The target is a DUF3793 family protein from Anaerocolumna, or possibly one domain of it. Its site spans helices, strands and loops, mixing aromatic patches with polar and charged side chains.

Target sequence: MCNDIFSMRGDKITSYVVFILANSCMPTLLKIKPATLVNFQKKYIENTNHFFIVLNKESEQFQCSYEILYEDNRAYFIILYQTKLLRDVLNRFCENDILIRSGYLPGGDNFNKNLINLKKRFQNFKNGNSVEFPHEVGIFLGYPILDVEEFIKNNGENYILCGYWKVYHKAEEAGKTFDQFRKLREDAVKLYFSGRDLKEITSTL

The starting design is a 77-residue minibinder: MKEIFKFFIEMFKDEIEEFDESDNKDFDIRIAIRNLIGAVESLISFLNEKGLDDEEYKEFIEEFSELREELKELLKK

Co-folded model of the target and the binder:
Amino acid sequence: MCNDIFSMRGDKITSYVVFILANSCMPTLLKIKPATLVNFQKKYIENTNHFFIVLNKESEQFQCSYEILYEDNRAYFIILYQTKLLRDVLNRFCENDILIRSGYLPGGDNFNKNLINLKKRFQNFKNGNSVEFPHEVGIFLGYPILDVEEFIKNNGENYILCGYWKVYHKAEEAGKTFDQFRKLREDAVKLYFSGRDLKEITSTL
Amino acid sequence: MKEIFKFFIEMFKDEIEEFDESDNKDFDIRIAIRNLIGAVESLISFLNEKGLDDEEYKEFIEEFSELREELKELLKK
């Protein structure tokens, strides 16, 4: 039997990329949330150039872009984002103390600089050059600003609900969002296992 | 069809082994664990929805359920 299910679906790297995107990124692909953090494991990426060609192709068809926040010998750690939605979120909170204190700049002309700053802050954390995790990433991911603020104030404790993020306010609304994201993942993964490609999956959802 | 589920069971077992060797406090590792739990839960739901009265499919559901619990324990560390 083939030891690599991704080869059984045609192009191995395309099949792997589609699996990860379907399992992890549907809310961003469907323009419901501005960004998603995701890992791609190098053990399933036998051709690095082909992987990035495929990732570019699959992302572009949904108006998404990505940035490699860091990589090690095991994986690429990537932020996949809807450029328009992410710009809107960063503009909305550009004067919030969380972003200002972390070195982010206001104004749409600074979007790329702000992505570079996020990447640098993740790399500094992983390299041991900073002890503080870049918790402001929650703003990039579209989490409610009050929950991001309370998470930082409480050092991640005293939340009232935990799912895709730790919730401090409006648990009923957060619960509905968690249910929506779980349903999207479940439906997308089922369609993937039924043999659908990413375009077919997103069209069905 | 059955070979697909056998492959994913082995893939997830390999992933869990790598997570055990990693610092599970790292944000990127914790994201990978949560996404894998999601994938496992989706596969269990898919298999249950098919309603197959086949012993091997019931064994797959059991194996995925065990993997889900193991992944949840990793998040507690």

Its first helix lies against target Phe19, Tyr44 and Phe193, and its second runs from target Phe133 past Asn23 to Lys190. All structures and binding effects here are computed, and none is measured. Every mutation is in the binder, and each round starts from, and is compared with, the running best.

Round 1 tries Phe7Tyr in the first helix, and predicted binding is about the same. The ring shifts from target Asn3 and Ile5 to Met1 and Cys2, apparently an even trade. The starting design remains the running best.

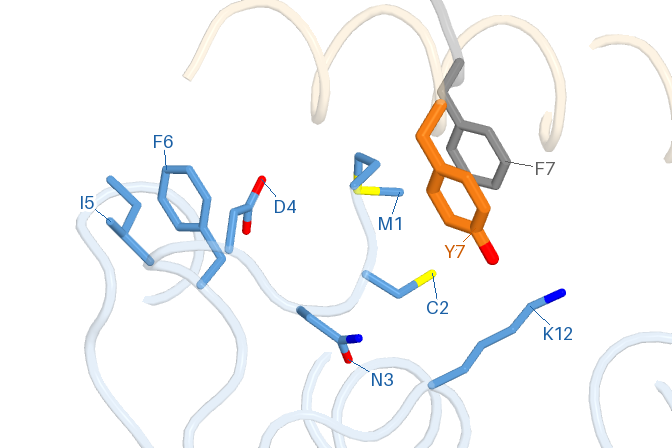
Phe7Tyr near target Met1, Cys2, Asn3 and Ile5, with the old side chain gray, the new one orange and target residues blue. Throughout, dashed lines are the polar contacts of just the one model drawn; some don't hold up in repeat predictions, and the text doesn't count them.

Round 2 combines Gly38Ile and Ala39Glu in the second helix, and the design ranks far lower. Gly38 only grazes target Asn23 and Arg185, while Ala39 makes a backbone hydrogen bond with Asn23. The mutant cannot be placed reliably on the target, so no new contacts can be read. Larger side chains may crowd this close approach, though either could be responsible. Both are dropped.

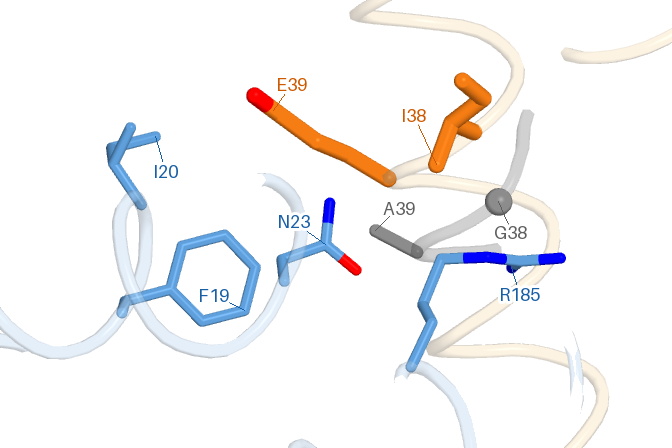
Gly38Ile and Ala39Glu beside target Phe19, Asn23 and Arg185.

With Phe27Met and Ser45Arg in round 3, computed binding goes down. At the start of the second helix, Met27 keeps target Phe133 but exchanges Leu37 and Phe77 for Val137. Farther along, Arg45 replaces serine's hydrogen bonds to target Glu186 and Lys190 with a salt bridge to Glu186, bringing a positive charge against Lys190. Binder Glu18 also loses its salt bridge to target Lys43. The causes cannot be separated, and the pair is set aside.

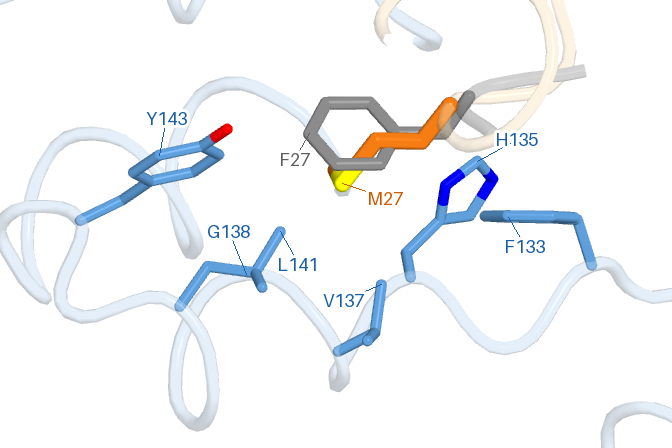
Phe27Met near target Phe133, Val137 and Leu141, with the old binder laid onto the new pose.

Round 4 makes Phe19Asn and Ala39Gly, and the modelled interface improves. Binder position 19, in the first helix, only brushes target Arg74 before and after, and Gly39 keeps the backbone hydrogen bond to target Asn23. Elsewhere, binder Phe5 reaches target Phe193 and binder Asp14 hydrogen-bonds to target Tyr44. Removing a methyl group may let the helices settle closer, but neither mutation is tested alone. This becomes the running best.

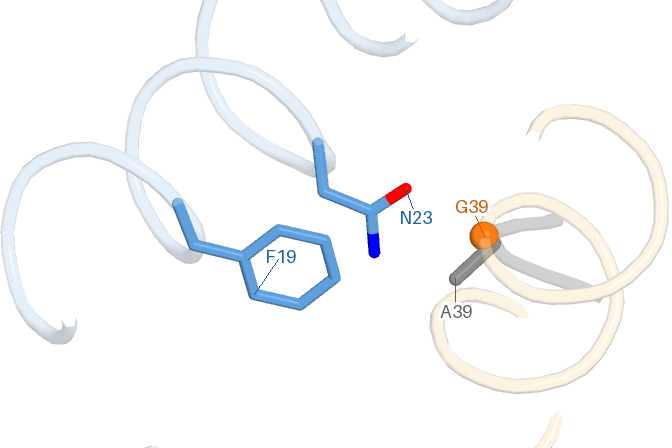
Ala39Gly beside target Phe19 and Asn23.

Round 5 pairs Phe8Leu with Phe46Tyr, one in each helix, and the design is predicted to bind far worse. Phe8 lies against target Phe19, Tyr192 and Phe193, of which leucine retains only Phe193. Tyr46 keeps target Lys190 but loses Phe193. Thinner coverage of this aromatic cluster is a plausible cause, and both phenylalanines stay.

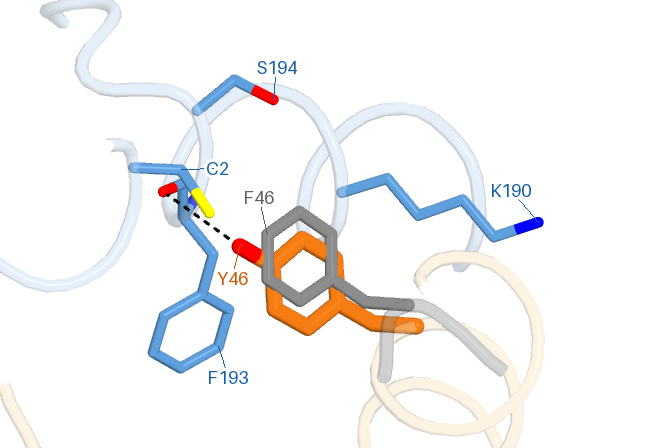
Phe46Tyr near target Lys190, Phe193 and Ser194.

In round 6, Asn35Asp and Leu43Ile make predicted binding stronger. Both sit in the second helix. Asp35 preserves the hydrogen bonds to target Asn23 and Ser24, and its negative charge turns a hydrogen bond with Arg185 into a salt bridge. Ile43 keeps target Phe193 and adds Phe19. Either the charge pairing or the wider hydrophobic contact could account for the gain, and both enter the running best.

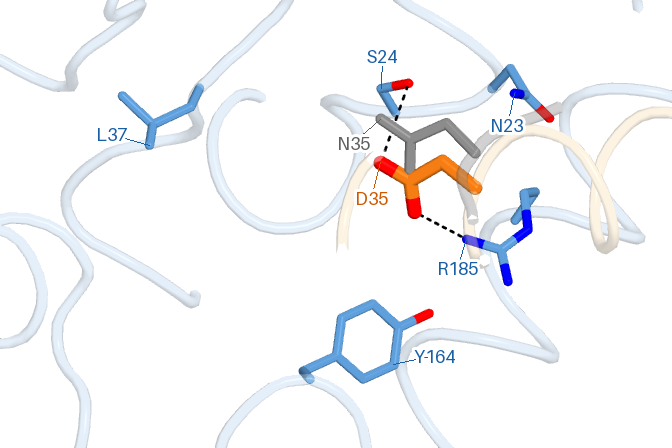
Asn35Asp among target Asn23, Ser24 and Arg185.

Round 7 tries Phe7Tyr with Glu49Ile, and the modelled interface deteriorates. Phe7 now rests on target Phe6, Tyr16 and Tyr44, whereas tyrosine only skims Lys12, Tyr16 and Tyr44. Late in the second helix, isoleucine cannot keep Glu49's salt bridge to target Lys190. Since Phe7Tyr alone was neutral earlier, the lost charge is a suspect, but the ring's surroundings have changed too. Neither is kept.

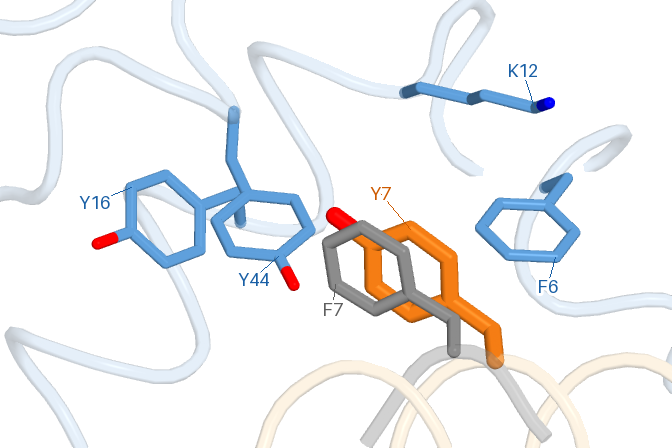
Phe7Tyr near target Phe6, Lys12, Tyr16 and Tyr44.

Met1Gln and Phe8Leu come together in round 8, and the design ranks lower. Met1, at the binder's tip, has only a glancing contact with target Asp4, and glutamine has no lasting partner. Leu8 holds target Phe19 and Phe193 but misses Tyr192, and binder Ile4 loses target Ile5. Both Leu8 designs give up Tyr192, suggesting that the larger ring fits better, though Phe8Leu is never isolated. The running best stands.

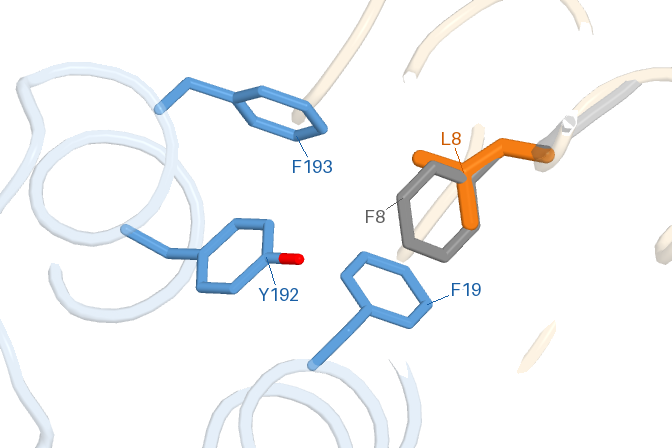
Phe8Leu against target Phe19, Tyr192 and Phe193.

Round 9 tests Phe27Met alone, and computed binding goes up. Methionine keeps target Phe133 and Val137 while giving up Leu141 and Tyr143, and binder Asp35 fits more snugly against target Ser24. The contacts do not clearly explain the gain, though a flexible side chain may seat the helix more easily. The result casts suspicion on Ser45Arg in round 3, although the background differs. Met27 joins the running best.

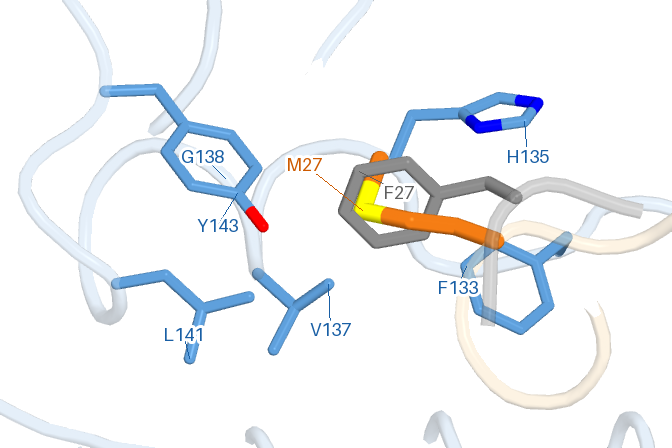
Phe27Met beside target Phe133, Val137, Leu141 and Tyr143.

For Phe7Tyr with Asp35Pro in round 10, predicted binding is weaker. Tyr7 keeps target Tyr44 and trades Tyr16 for Phe6. Pro35 retains the backbone hydrogen bond to target Asn23 but loses Ser24 and the Arg185 salt bridge, and proline can also distort a helix. Position 35 is the likelier cause, though it is not isolated here. Both mutations are discarded.

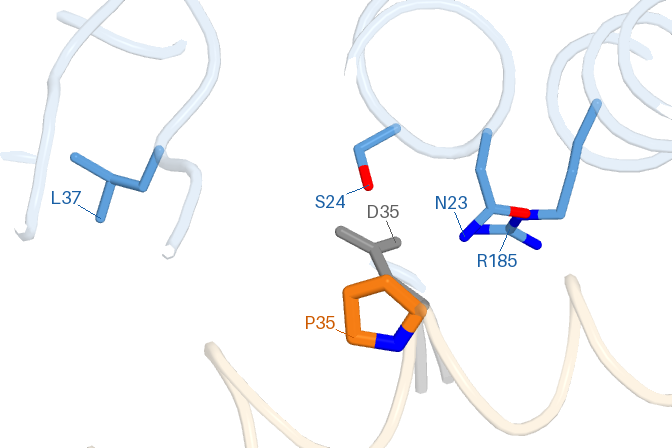
Asp35Pro near target Asn23, Ser24 and Arg185.

Round 11 brings Glu10Gln and Met11Leu to the first helix, and the ranking hardly moves. Gln10 gives up the salt bridge to target Lys43 and just brushes Tyr44, while Leu11 covers target Tyr16 and Tyr44 as methionine does. That salt bridge seems to contribute little, unless leucine compensates. The running best is unchanged.

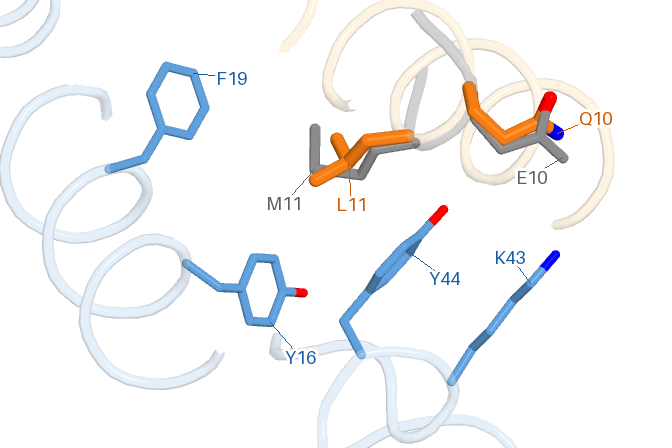
Glu10Gln and Met11Leu near target Tyr16, Lys43 and Tyr44.

Asp35Tyr, alone in round 12, is predicted to bind worse. The ring lies against target Ser24, Thr36 and Tyr164, and the backbone bond to Asn23 survives. However, the Ser24 hydrogen bond and Arg185 salt bridge vanish, as does binder Glu10's link to target Lys43. Added packing apparently cannot replace a small, charged partner in this polar spot, so Asp35 stays.

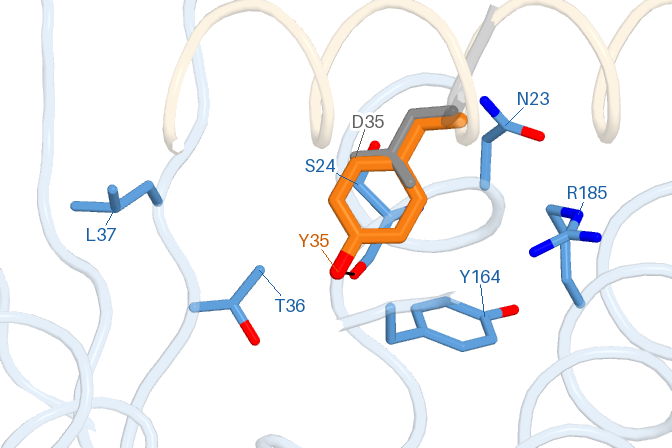
Asp35Tyr among target Ser24, Thr36, Tyr164 and Arg185.

Round 13 combines Phe7Trp and Glu10Gln, leaving computed binding about level. Tryptophan adds target Phe6 to Tyr16 and Tyr44, but binder Met11 loses Tyr16, and Gln10 again lacks the salt bridge to target Lys43. The gains and losses may cancel, and neither mutation is adopted.

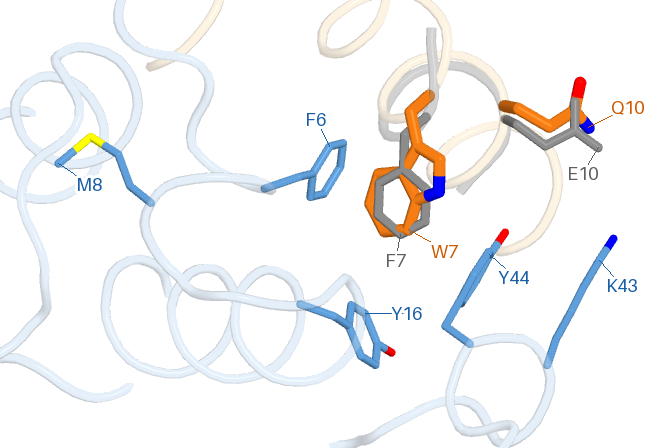
Phe7Trp and Glu10Gln near target Phe6, Tyr16, Lys43 and Tyr44.

With Phe46Trp and Asn48Tyr in round 14, the modelled interface is no better or worse overall. Trp46 keeps target Lys190 and Phe193 and adds a hydrogen bond to Ser194. Position 48, also in the second helix, has no consistent target contact with either side chain. The extra bond brings no evident benefit, and the running best holds.

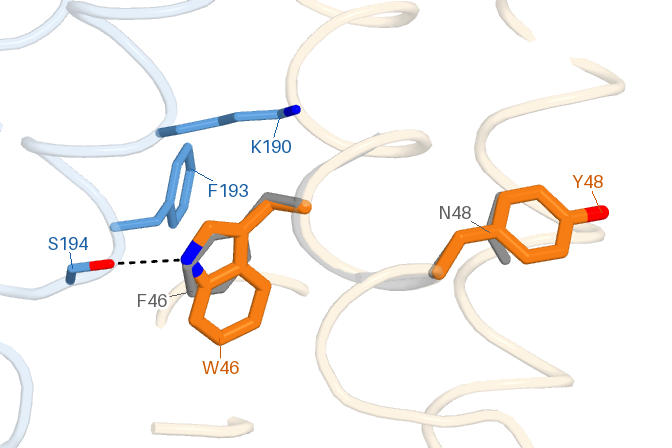
Phe46Trp and Asn48Tyr, with target Lys190, Phe193 and Ser194.

Round 15 joins Phe7Trp and Phe46Trp, and the design ranks about the same. Trp7 again adds target Phe6, and Trp46 hydrogen-bonds to target Ser194 and the Lys190 backbone while keeping its packing. Binder Glu10 and Met11 lose target Lys43 and Tyr16, respectively. Both positions seem to have room for a larger ring, but neither mutation is carried forward.

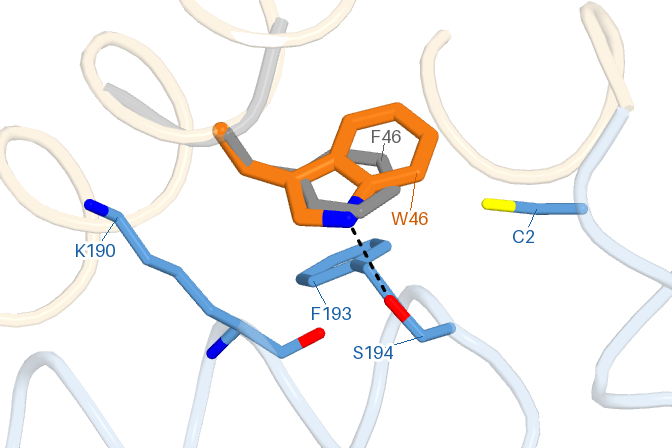
Phe46Trp beside target Lys190, Phe193 and Ser194.

Round 16 isolates Phe7Trp, and predicted binding is essentially unchanged. The added contact with target Phe6 again comes at the expense of the Glu10 salt bridge and Met11's contact with target Tyr16. The larger ring appears to redistribute contacts without a net gain, so Phe7 remains.

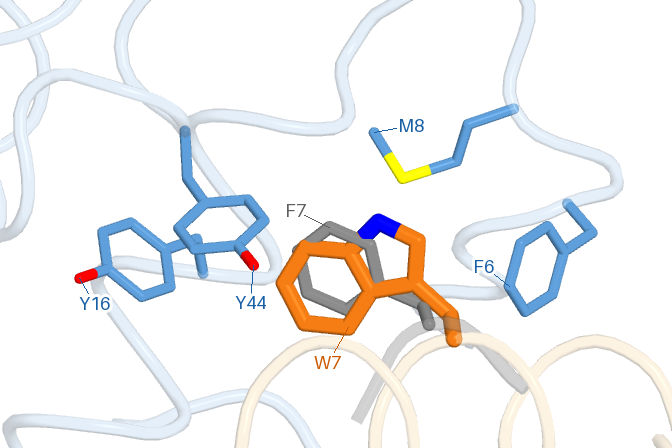
Phe7Trp against target Phe6, Tyr16 and Tyr44.

The overall best is the round 9 design, carrying Phe19Asn, Phe27Met, Asn35Asp, Ala39Gly and Leu43Ile. It ranks far higher than the start, and its interface is predicted with confidence.

Final sequence: MKEIFKFFIEMFKDEIEENDESDNKDMDIRIAIRDLIGGVESIISFLNEKGLDDEEYKEFIEEFSELREELKELLKK

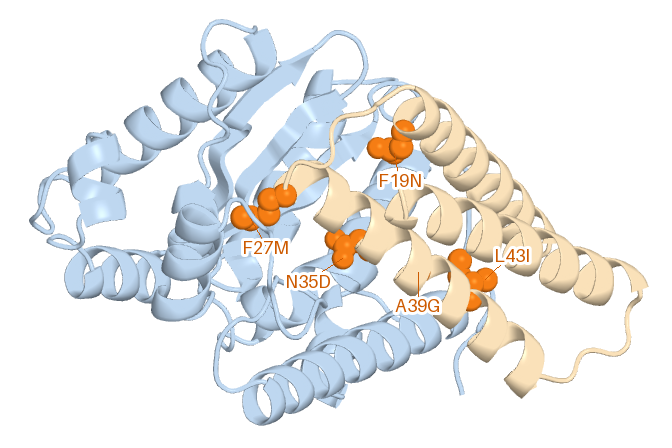
The whole final complex, with the target pale blue, the binder pale orange and side chains that differ from the start as orange spheres.

The predictions favor a binder that covers target Phe19, Tyr192 and Phe193 with hydrophobic side chains, here Ile4, Phe5, Phe8, Phe12, Ile43 and Phe46. Binder positions 7 and 11 suit an aromatic and an aliphatic residue against target Tyr16 and Tyr44, and position 27 prefers methionine to phenylalanine beside target Phe133 and Val137. Tryptophan is tolerated at 7 and 46 without an evident gain.

For the polar part of the site, the predictions favor aspartate at binder position 35, facing target Ser24 and Arg185, and glycines at 38 and 39 near target Asn23. Binder Ser45 and Glu49 are worth keeping for target Glu186 and Lys190, while Glu10's salt bridge looks dispensable. The clearest change to avoid is tyrosine at 35. On the weaker evidence of paired mutations, the predictions also disfavor bulk at 38 and 39, leucine at 8, proline at 35, arginine at 45, tyrosine at 46 and isoleucine at 49.